# Side-chain changes in a nanobody against a peptidase propeptide domain-containing protein

The target was a peptidase propeptide domain-containing protein from Pseudomonadota: MIDNDTALEIARKRAEENGWPFGEPVWIEYRPGWLGRSGRFEIETSAGMLGSKSLFEIDAATGQILSAAYIPR

The starting nanobody, numbered sequentially along its chain, was: QVQLVESGGGLVQPGGSLRLSCAASRSLSSFMYVGWYRQAPGKERESVASHSRFSGTYYADSVKGRFTISRDNAKNTVYLQMNSLKPEDTAVYYCTTVERGSGEISWGQGTQVTVSS

Predicted structure:
């Protein structure tokens, strides 16, 4: 299972690739798996830009990005 | 595929009130973001109000204290209460969601709000 810092780095790299803002404040929470499924990290940041969001879900076992979205201001 | 249907727009005098509704085709718990955007003629679309899990509720400075986002989970509906309306609030208002698990962004068709004397 990857840790918080690894999940944050994966999300940050995706944001850089897409030109999305990523920086403080950053929210991260691990959500454990269910019925033998691996858990996932949920990540959100606005990077201080009010009204916009970068949002990620990352597989905690593999580091695969399960979802990524950007909501502009 | 999520479907979002806005309603509640119309013509209102300055100082008036309207409540916009956005009926979603899925439980609101399936979204990690819900929000309202608006677009006035000749302007860029802008975020007006939103809610996400970690950062909570956001309002644009131009609407703070006048607009309130809320929800009714039993009806799968998001609301925007708009009070003390001004001509500058004239726009098409869109409901927007981001689906948990897929990251898919969905937009409604929009509802027109016109504030004029």
């Amino acid at each position: 299972m990857i840790d918080n810092d690894t999940a944050l780095e994966i999300a940050r790299k995706r944001a850089e690739e897409n030109g999305w803002p990523f920086g403080e404040p950053v929210w991260i929470e691990y959500r454990p798996g269910w019925l033998g499924r691996s858990g996932r990290f949920e990540i959100e940041t606005s990077a201080g830009m009010l009204g916009s969001k970068s949002l990620f879900e990352i597989d905690a076992a593999t580091g695969q990005i399960l979802s990524a979205a950007y909501i502009p201001r | 595929q999520v479907q979002l249907v806005e309603s509640g727009g119309g013509l209102v005098q300055p100082g008036g009130s309207l409540r916009l509704s956005c009926a979603a085709s899925r439980s609101l718990s399936s979204f990690m973001y819900v929000g309202w955007y608006r677009q006035a003629p000749g302007k860029e679309r802008e975020s007006v109000a939103s809610h996400s899990r970690f950062s909570g509720t956001y309002y644009a400075d131009s609407v703070k204290g006048r607009f309130t986002i809320s929800r009714d989970n039993a009806k799968n509906t998001v609301y925007l209460q708009m009070n003390s309306l001004k001509p500058e609030d004239t726009a098409v208002y869109y409901c927007t969601t981001v689906e948990r698990g897929s990251g898919e962004i969905s937009w409604g068709q929009g509802t027109q709000v016109t504030v004029s004397s």

However plausible they seem, all structures and binding effects described here were computed, not measured.

1. F54->N + V98->T loosened the predicted hold on the target relative to the starting design, the first reference. Binder F54 had lain against target W27, E29, E42 and E44, whereas asparagine reached only W27 and E44. Threonine at 98 kept target L55 but lost I71. Both changes removed nonpolar surface, and either could have been responsible.

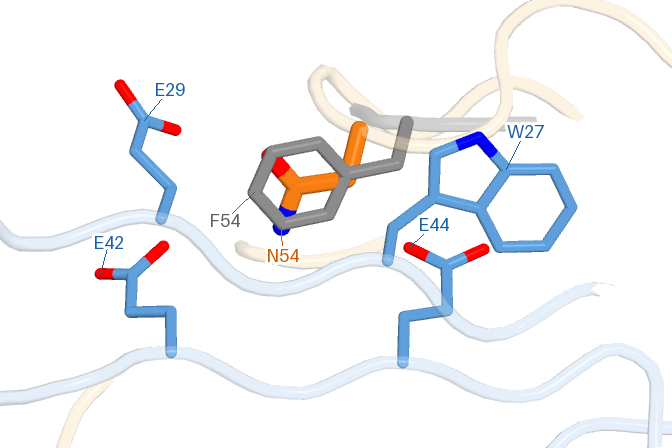
F54->N beside target W27, E29, E42 and E44, with the old side chain gray, the new one orange and target residues blue. Throughout, dashed lines are the polar contacts of just the one model drawn; a bond that most other predictions lack is treated as absent in the text.

2. Modelling suggested that S55->R + G103->P hindered recognition. Binder S55 had hydrogen-bonded to target E44 and K53. Arginine gave up those bonds and brought a positive charge near that lysine, a plausible cost. Proline at 103, like the glycine, only grazed the target, although it may have constrained the CDR3 loop.

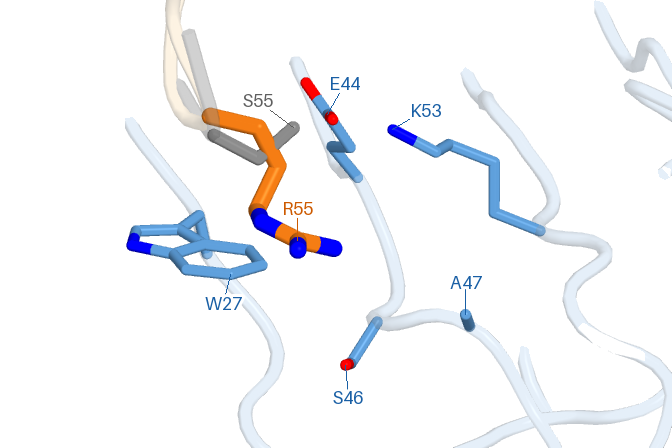
S55->R near target W27, E44 and K53.

3. For V98->D, the calculation indicated poorer binding. Aspartate still met target L55 but lost I71, as did binder Y37. A new backbone hydrogen bond between binder G103 and target A68 did not compensate, probably because a carboxylate is costly to strip of water beside aliphatic side chains.

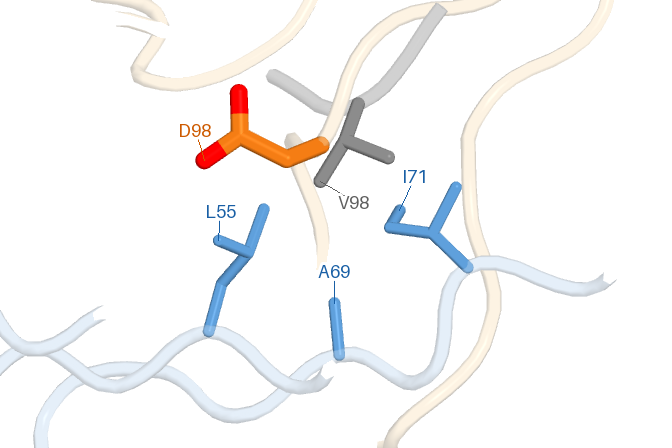
V98->D with target L55, A69 and I71.

4. In the R53->G + S55->Y + V98->Y variant, the predicted interaction was greatly weakened. The complex could not be modelled reliably. The changes removed the arginine that had paired with target E29 and E42 and put large rings at two compact interface positions, but their separate effects remained unknown.

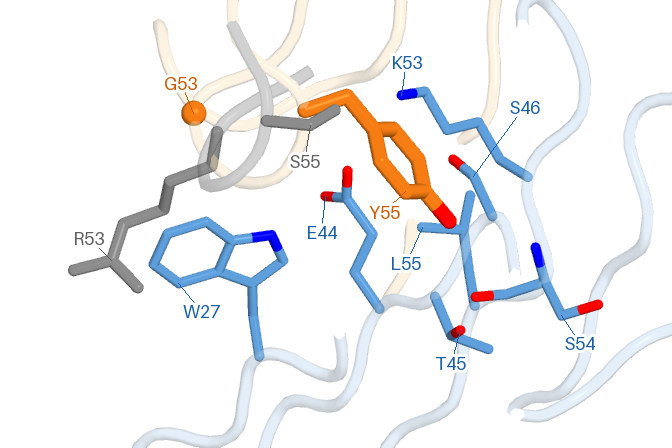
S55->Y and R53->G laid onto the reference pose, near target W27, E44 and K53.

5. After S52->A, the nanobody was expected to bind more tightly. Serine had hydrogen-bonded to target E44, whereas alanine rested against target K53. Since binder residues 54 and 55 also bonded to E44, the hydroxyl may have been dispensable, and a methyl group cheaper to bury. This variant became the reference.

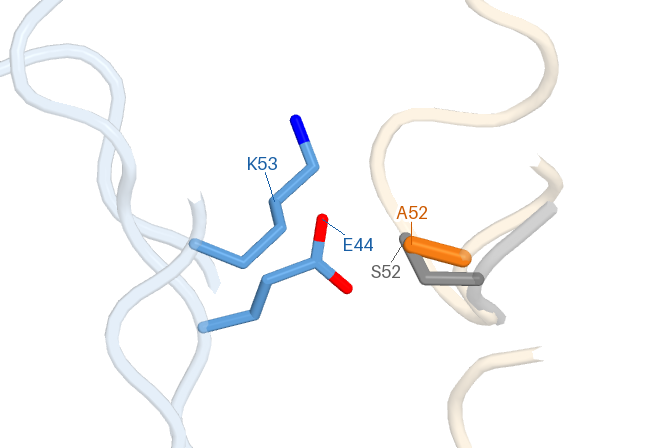
S52->A beside target E44 and K53.

6. Variant S55->T behaved in the model as a compromised binder. Threonine retained the hydrogen bonds to target E44 and K53 and pressed against both, but lost contact with target W27. Binder I105 also parted from target A69. The extra methyl group perhaps fitted poorly in a closely spaced polar site.

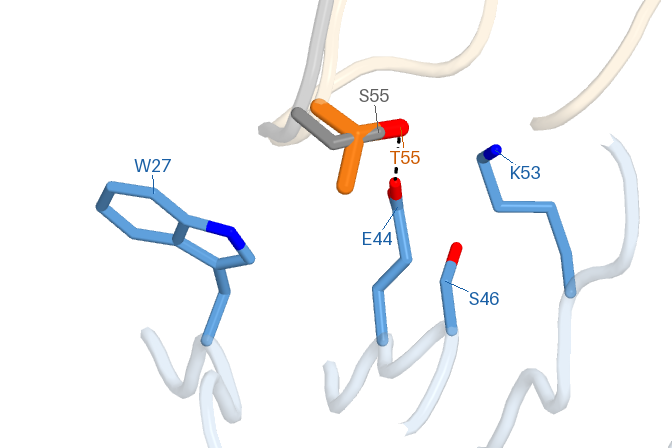
S55->T among target W27, E44, S46 and K53.

7. G101->Y left the computed hold on the target looser. The backbone hydrogen bond to target E57 survived, and the ring added contact with target R40, so the contacts did not explain the loss. Glycine may have allowed a loop shape less accessible to tyrosine.

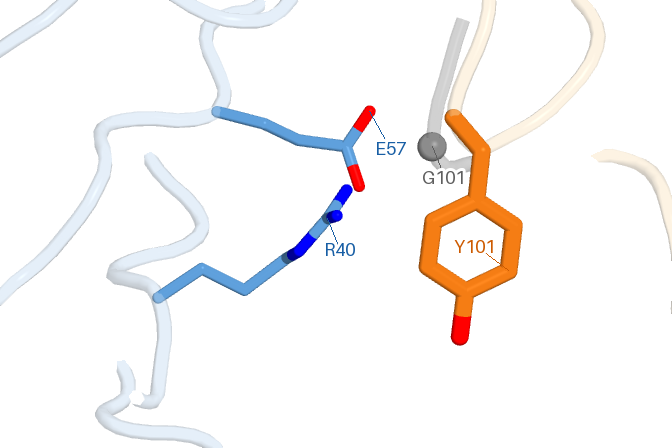
G101->Y with target R40 and E57.

8. The model suggested that R100->D severely hindered recognition. Arginine had formed a salt bridge with target E42 while lying against the like-charged target R31. No dependable pose emerged for the variant, so a poor fit of the short carboxylate near target E42 and E57 was only a conjecture.

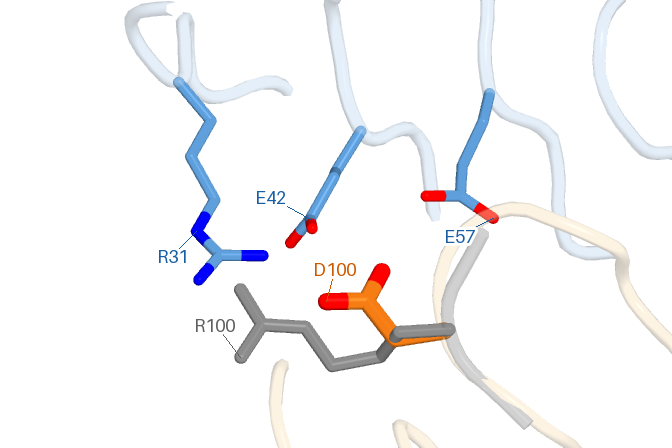
R100->D superimposed on the reference pose, with target R31, E42 and E57.

9. Evaluation of R100->E predicted essentially unchanged binding, and the reference was retained. Glutamate lost the salt bridge and sat near the acidic target residues E42 and E57, but relief of the repulsion from target R31 may have offset this. Negative charge alone therefore seemed insufficient to explain the aspartate result; the longer side chain perhaps had more room to adjust.

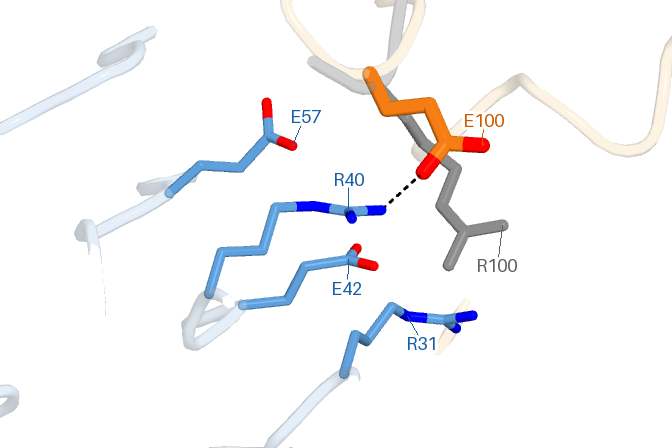
R100->E among target R31, R40, E42 and E57.

10. In the M32->L + R100->S variant, the modelled interaction was strengthened. Leucine kept the contact with target L55 and added one with E57. Serine gave up the salt bridge to target E42, hydrogen-bonded to E57 and put no charge beside R31. Binder R53 lost its pairing with target E29. Either change could have supplied the gain, and both entered the reference.

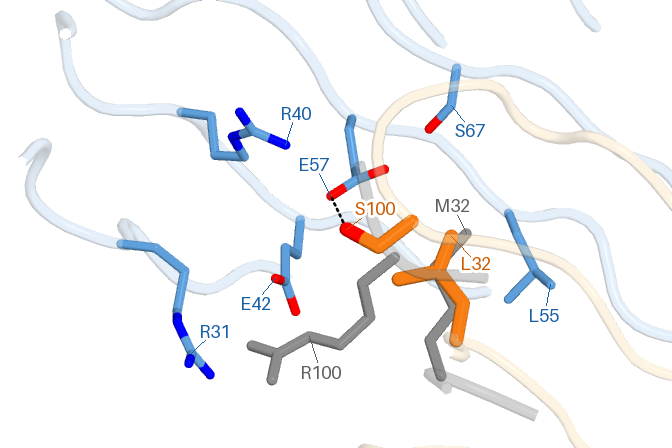
M32->L + R100->S with target R31, E42, L55 and E57.

11. After Y33->F + F54->W + S102->T, tighter binding was predicted. Binder F33 touched target L55 as well as K53 and I71. The larger ring of binder W54 extended to target R31 and hydrogen-bonded to E42, which a phenyl ring could not do. Residue 102 remained peripheral, while binder T96 gained contact with target I71 and V98 lost it. All three changes were carried forward, their contributions unresolved.

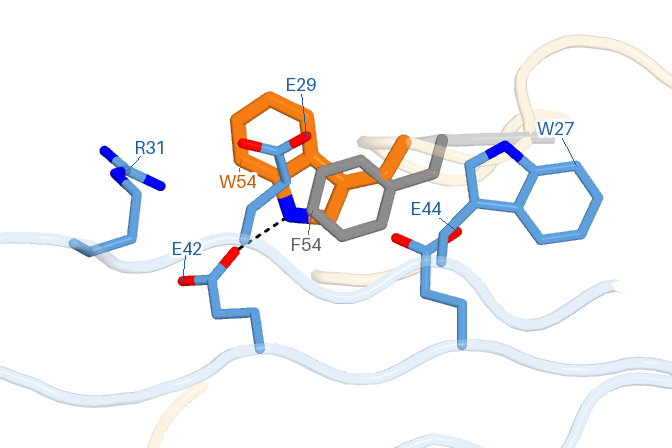
F54->W against target W27, E29, R31, E42 and E44.

12. Variant Y58->Q + G103->L was modelled as a badly compromised binder. Tyrosine had covered target L50 and G51, but glutamine kept only L50. Leucine at 103 made new contacts around target L55, E57 and A68, while binder L32 and F33 both lost L55. The added bulk may thus have displaced existing packing.

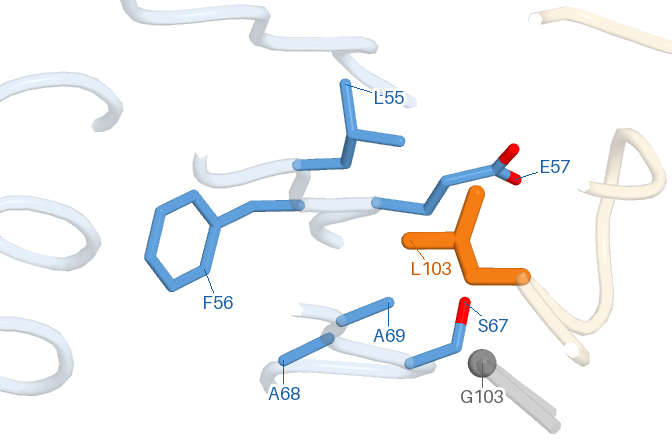
G103->L near target L55, F56, E57, S67 and A68.

13. F33->H + Y58->R made the predicted hold much looser. Histidine kept target L55 and I71 but lost K53. Arginine retained target L50 and bonded to the backbone of G48, yet left G51, and binder Y37 lost target I71. More polar side chains apparently substituted poorly for one or both of the original rings.

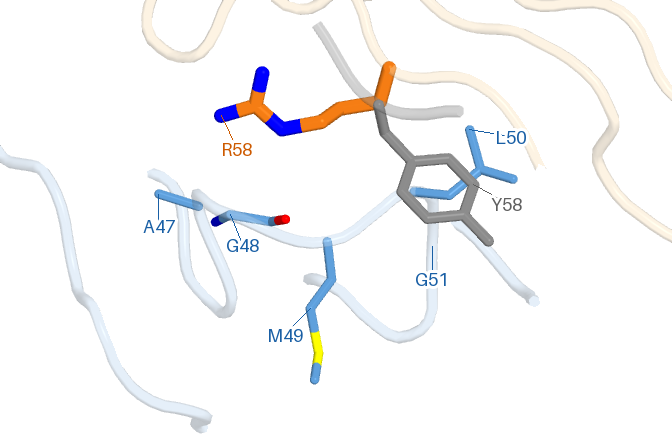
Y58->R beside target G48, L50 and G51.

14. The model suggested that W54->L had little effect on recognition, and tryptophan stayed in the reference. Leucine lost the hydrogen bond to target E42 and the contact with R31, but lay across W27, I28, E29, E42 and E44 and kept the backbone bond to E44. Nonpolar coverage therefore seemed more important here than the indole hydrogen bond.

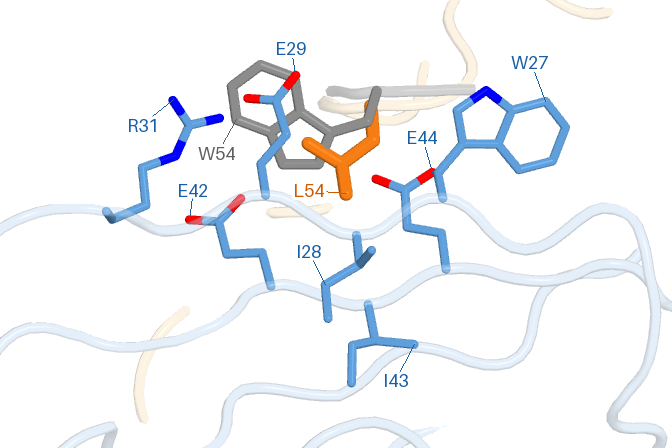
W54->L against target W27, I28, E29, E42 and E44.

15. For G103->S, the calculation pointed to poorer binding. Serine gained a hydrogen bond to the backbone of target A68, but binder L32 and F33 lost target L55, as in variant 12, and binder Y37 lost target I71. Even a small side chain here appeared to disturb packing elsewhere.

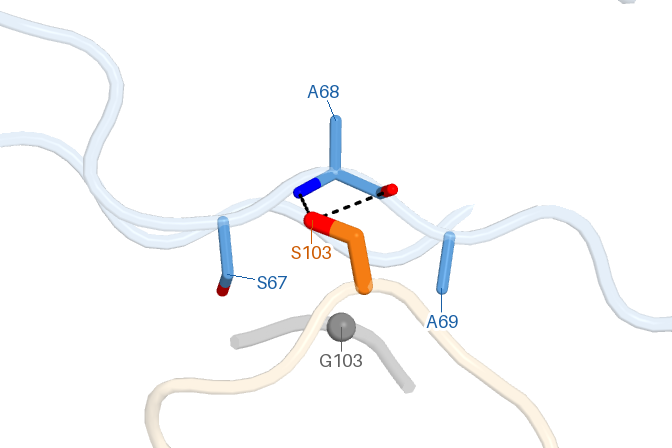
G103->S alongside target S67, A68 and A69.

16. In the R53->S variant, the computed interaction was weakened. The backbone bond to target E44 persisted, but the salt bridge and packing with target E42 disappeared. At this position, those contacts seemingly outweighed the cost of placing arginine near target R31.

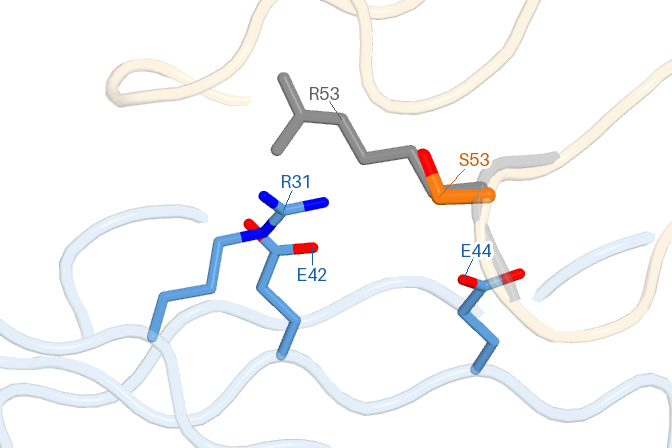
R53->S with target R31, E42 and E44.

17. After R53->V + S55->K + G101->A, the nanobody was expected to bind far more loosely. Its placement was too uncertain to assign contacts. Loss of the salt bridge to target E42, a lysine near target K53 and a less flexible CDR3 were all possible causes.

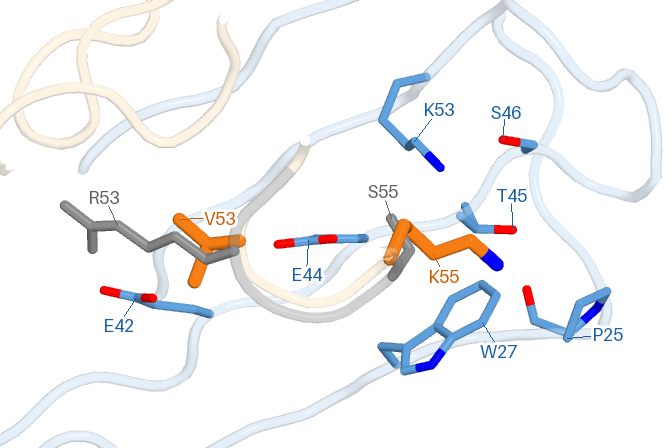
S55->K and R53->V laid onto the reference pose, near target W27, E42, E44 and K53.

The best design was variant 11, which carried M32->L + Y33->F + S52->A + F54->W + R100->S + S102->T. Its interface was modelled with confidence, and it was predicted to bind far better than the starting nanobody.

Its sequence was: QVQLVESGGGLVQPGGSLRLSCAASRSLSSFLFVGWYRQAPGKERESVASHARWSGTYYADSVKGRFTISRDNAKNTVYLQMNSLKPEDTAVYYCTTVESGTGEISWGQGTQVTVSS

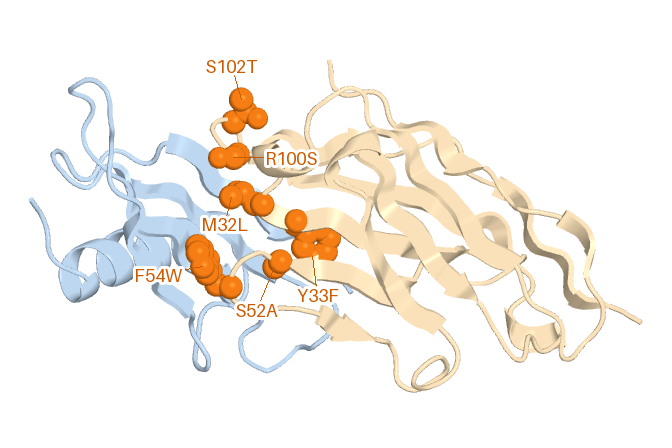
The final complex, with the target pale blue, the binder pale orange and side chains differing from the start as orange spheres.

Taken together, the predictions favored a binder that covered the target's strand residues L55 and I71 with largely nonpolar side chains, supplied by L32, F33, Y37, V98 and W107, and that kept Y58 against the target loop at L50 and G51. In CDR2 they favored alanine at 52, arginine at 53 to pair with target E42, a sizeable hydrophobic residue at 54 over target W27, and serine at 55 to bond with target E44 and K53. In CDR3, the preferred design met target E57 through a neutral serine at 100 and the backbone of glycine 101.

The predictions disfavored aspartate at binder positions 98 and 100, larger residues at 55, and replacement of the glycines at 101 and 103. Variants with more polar residues at 33 or 58 also fared poorly, although those changes were never tested alone. An added hydrogen bond or contact was no assurance of better predicted binding, particularly when packing on target L55 or I71 was lost in exchange.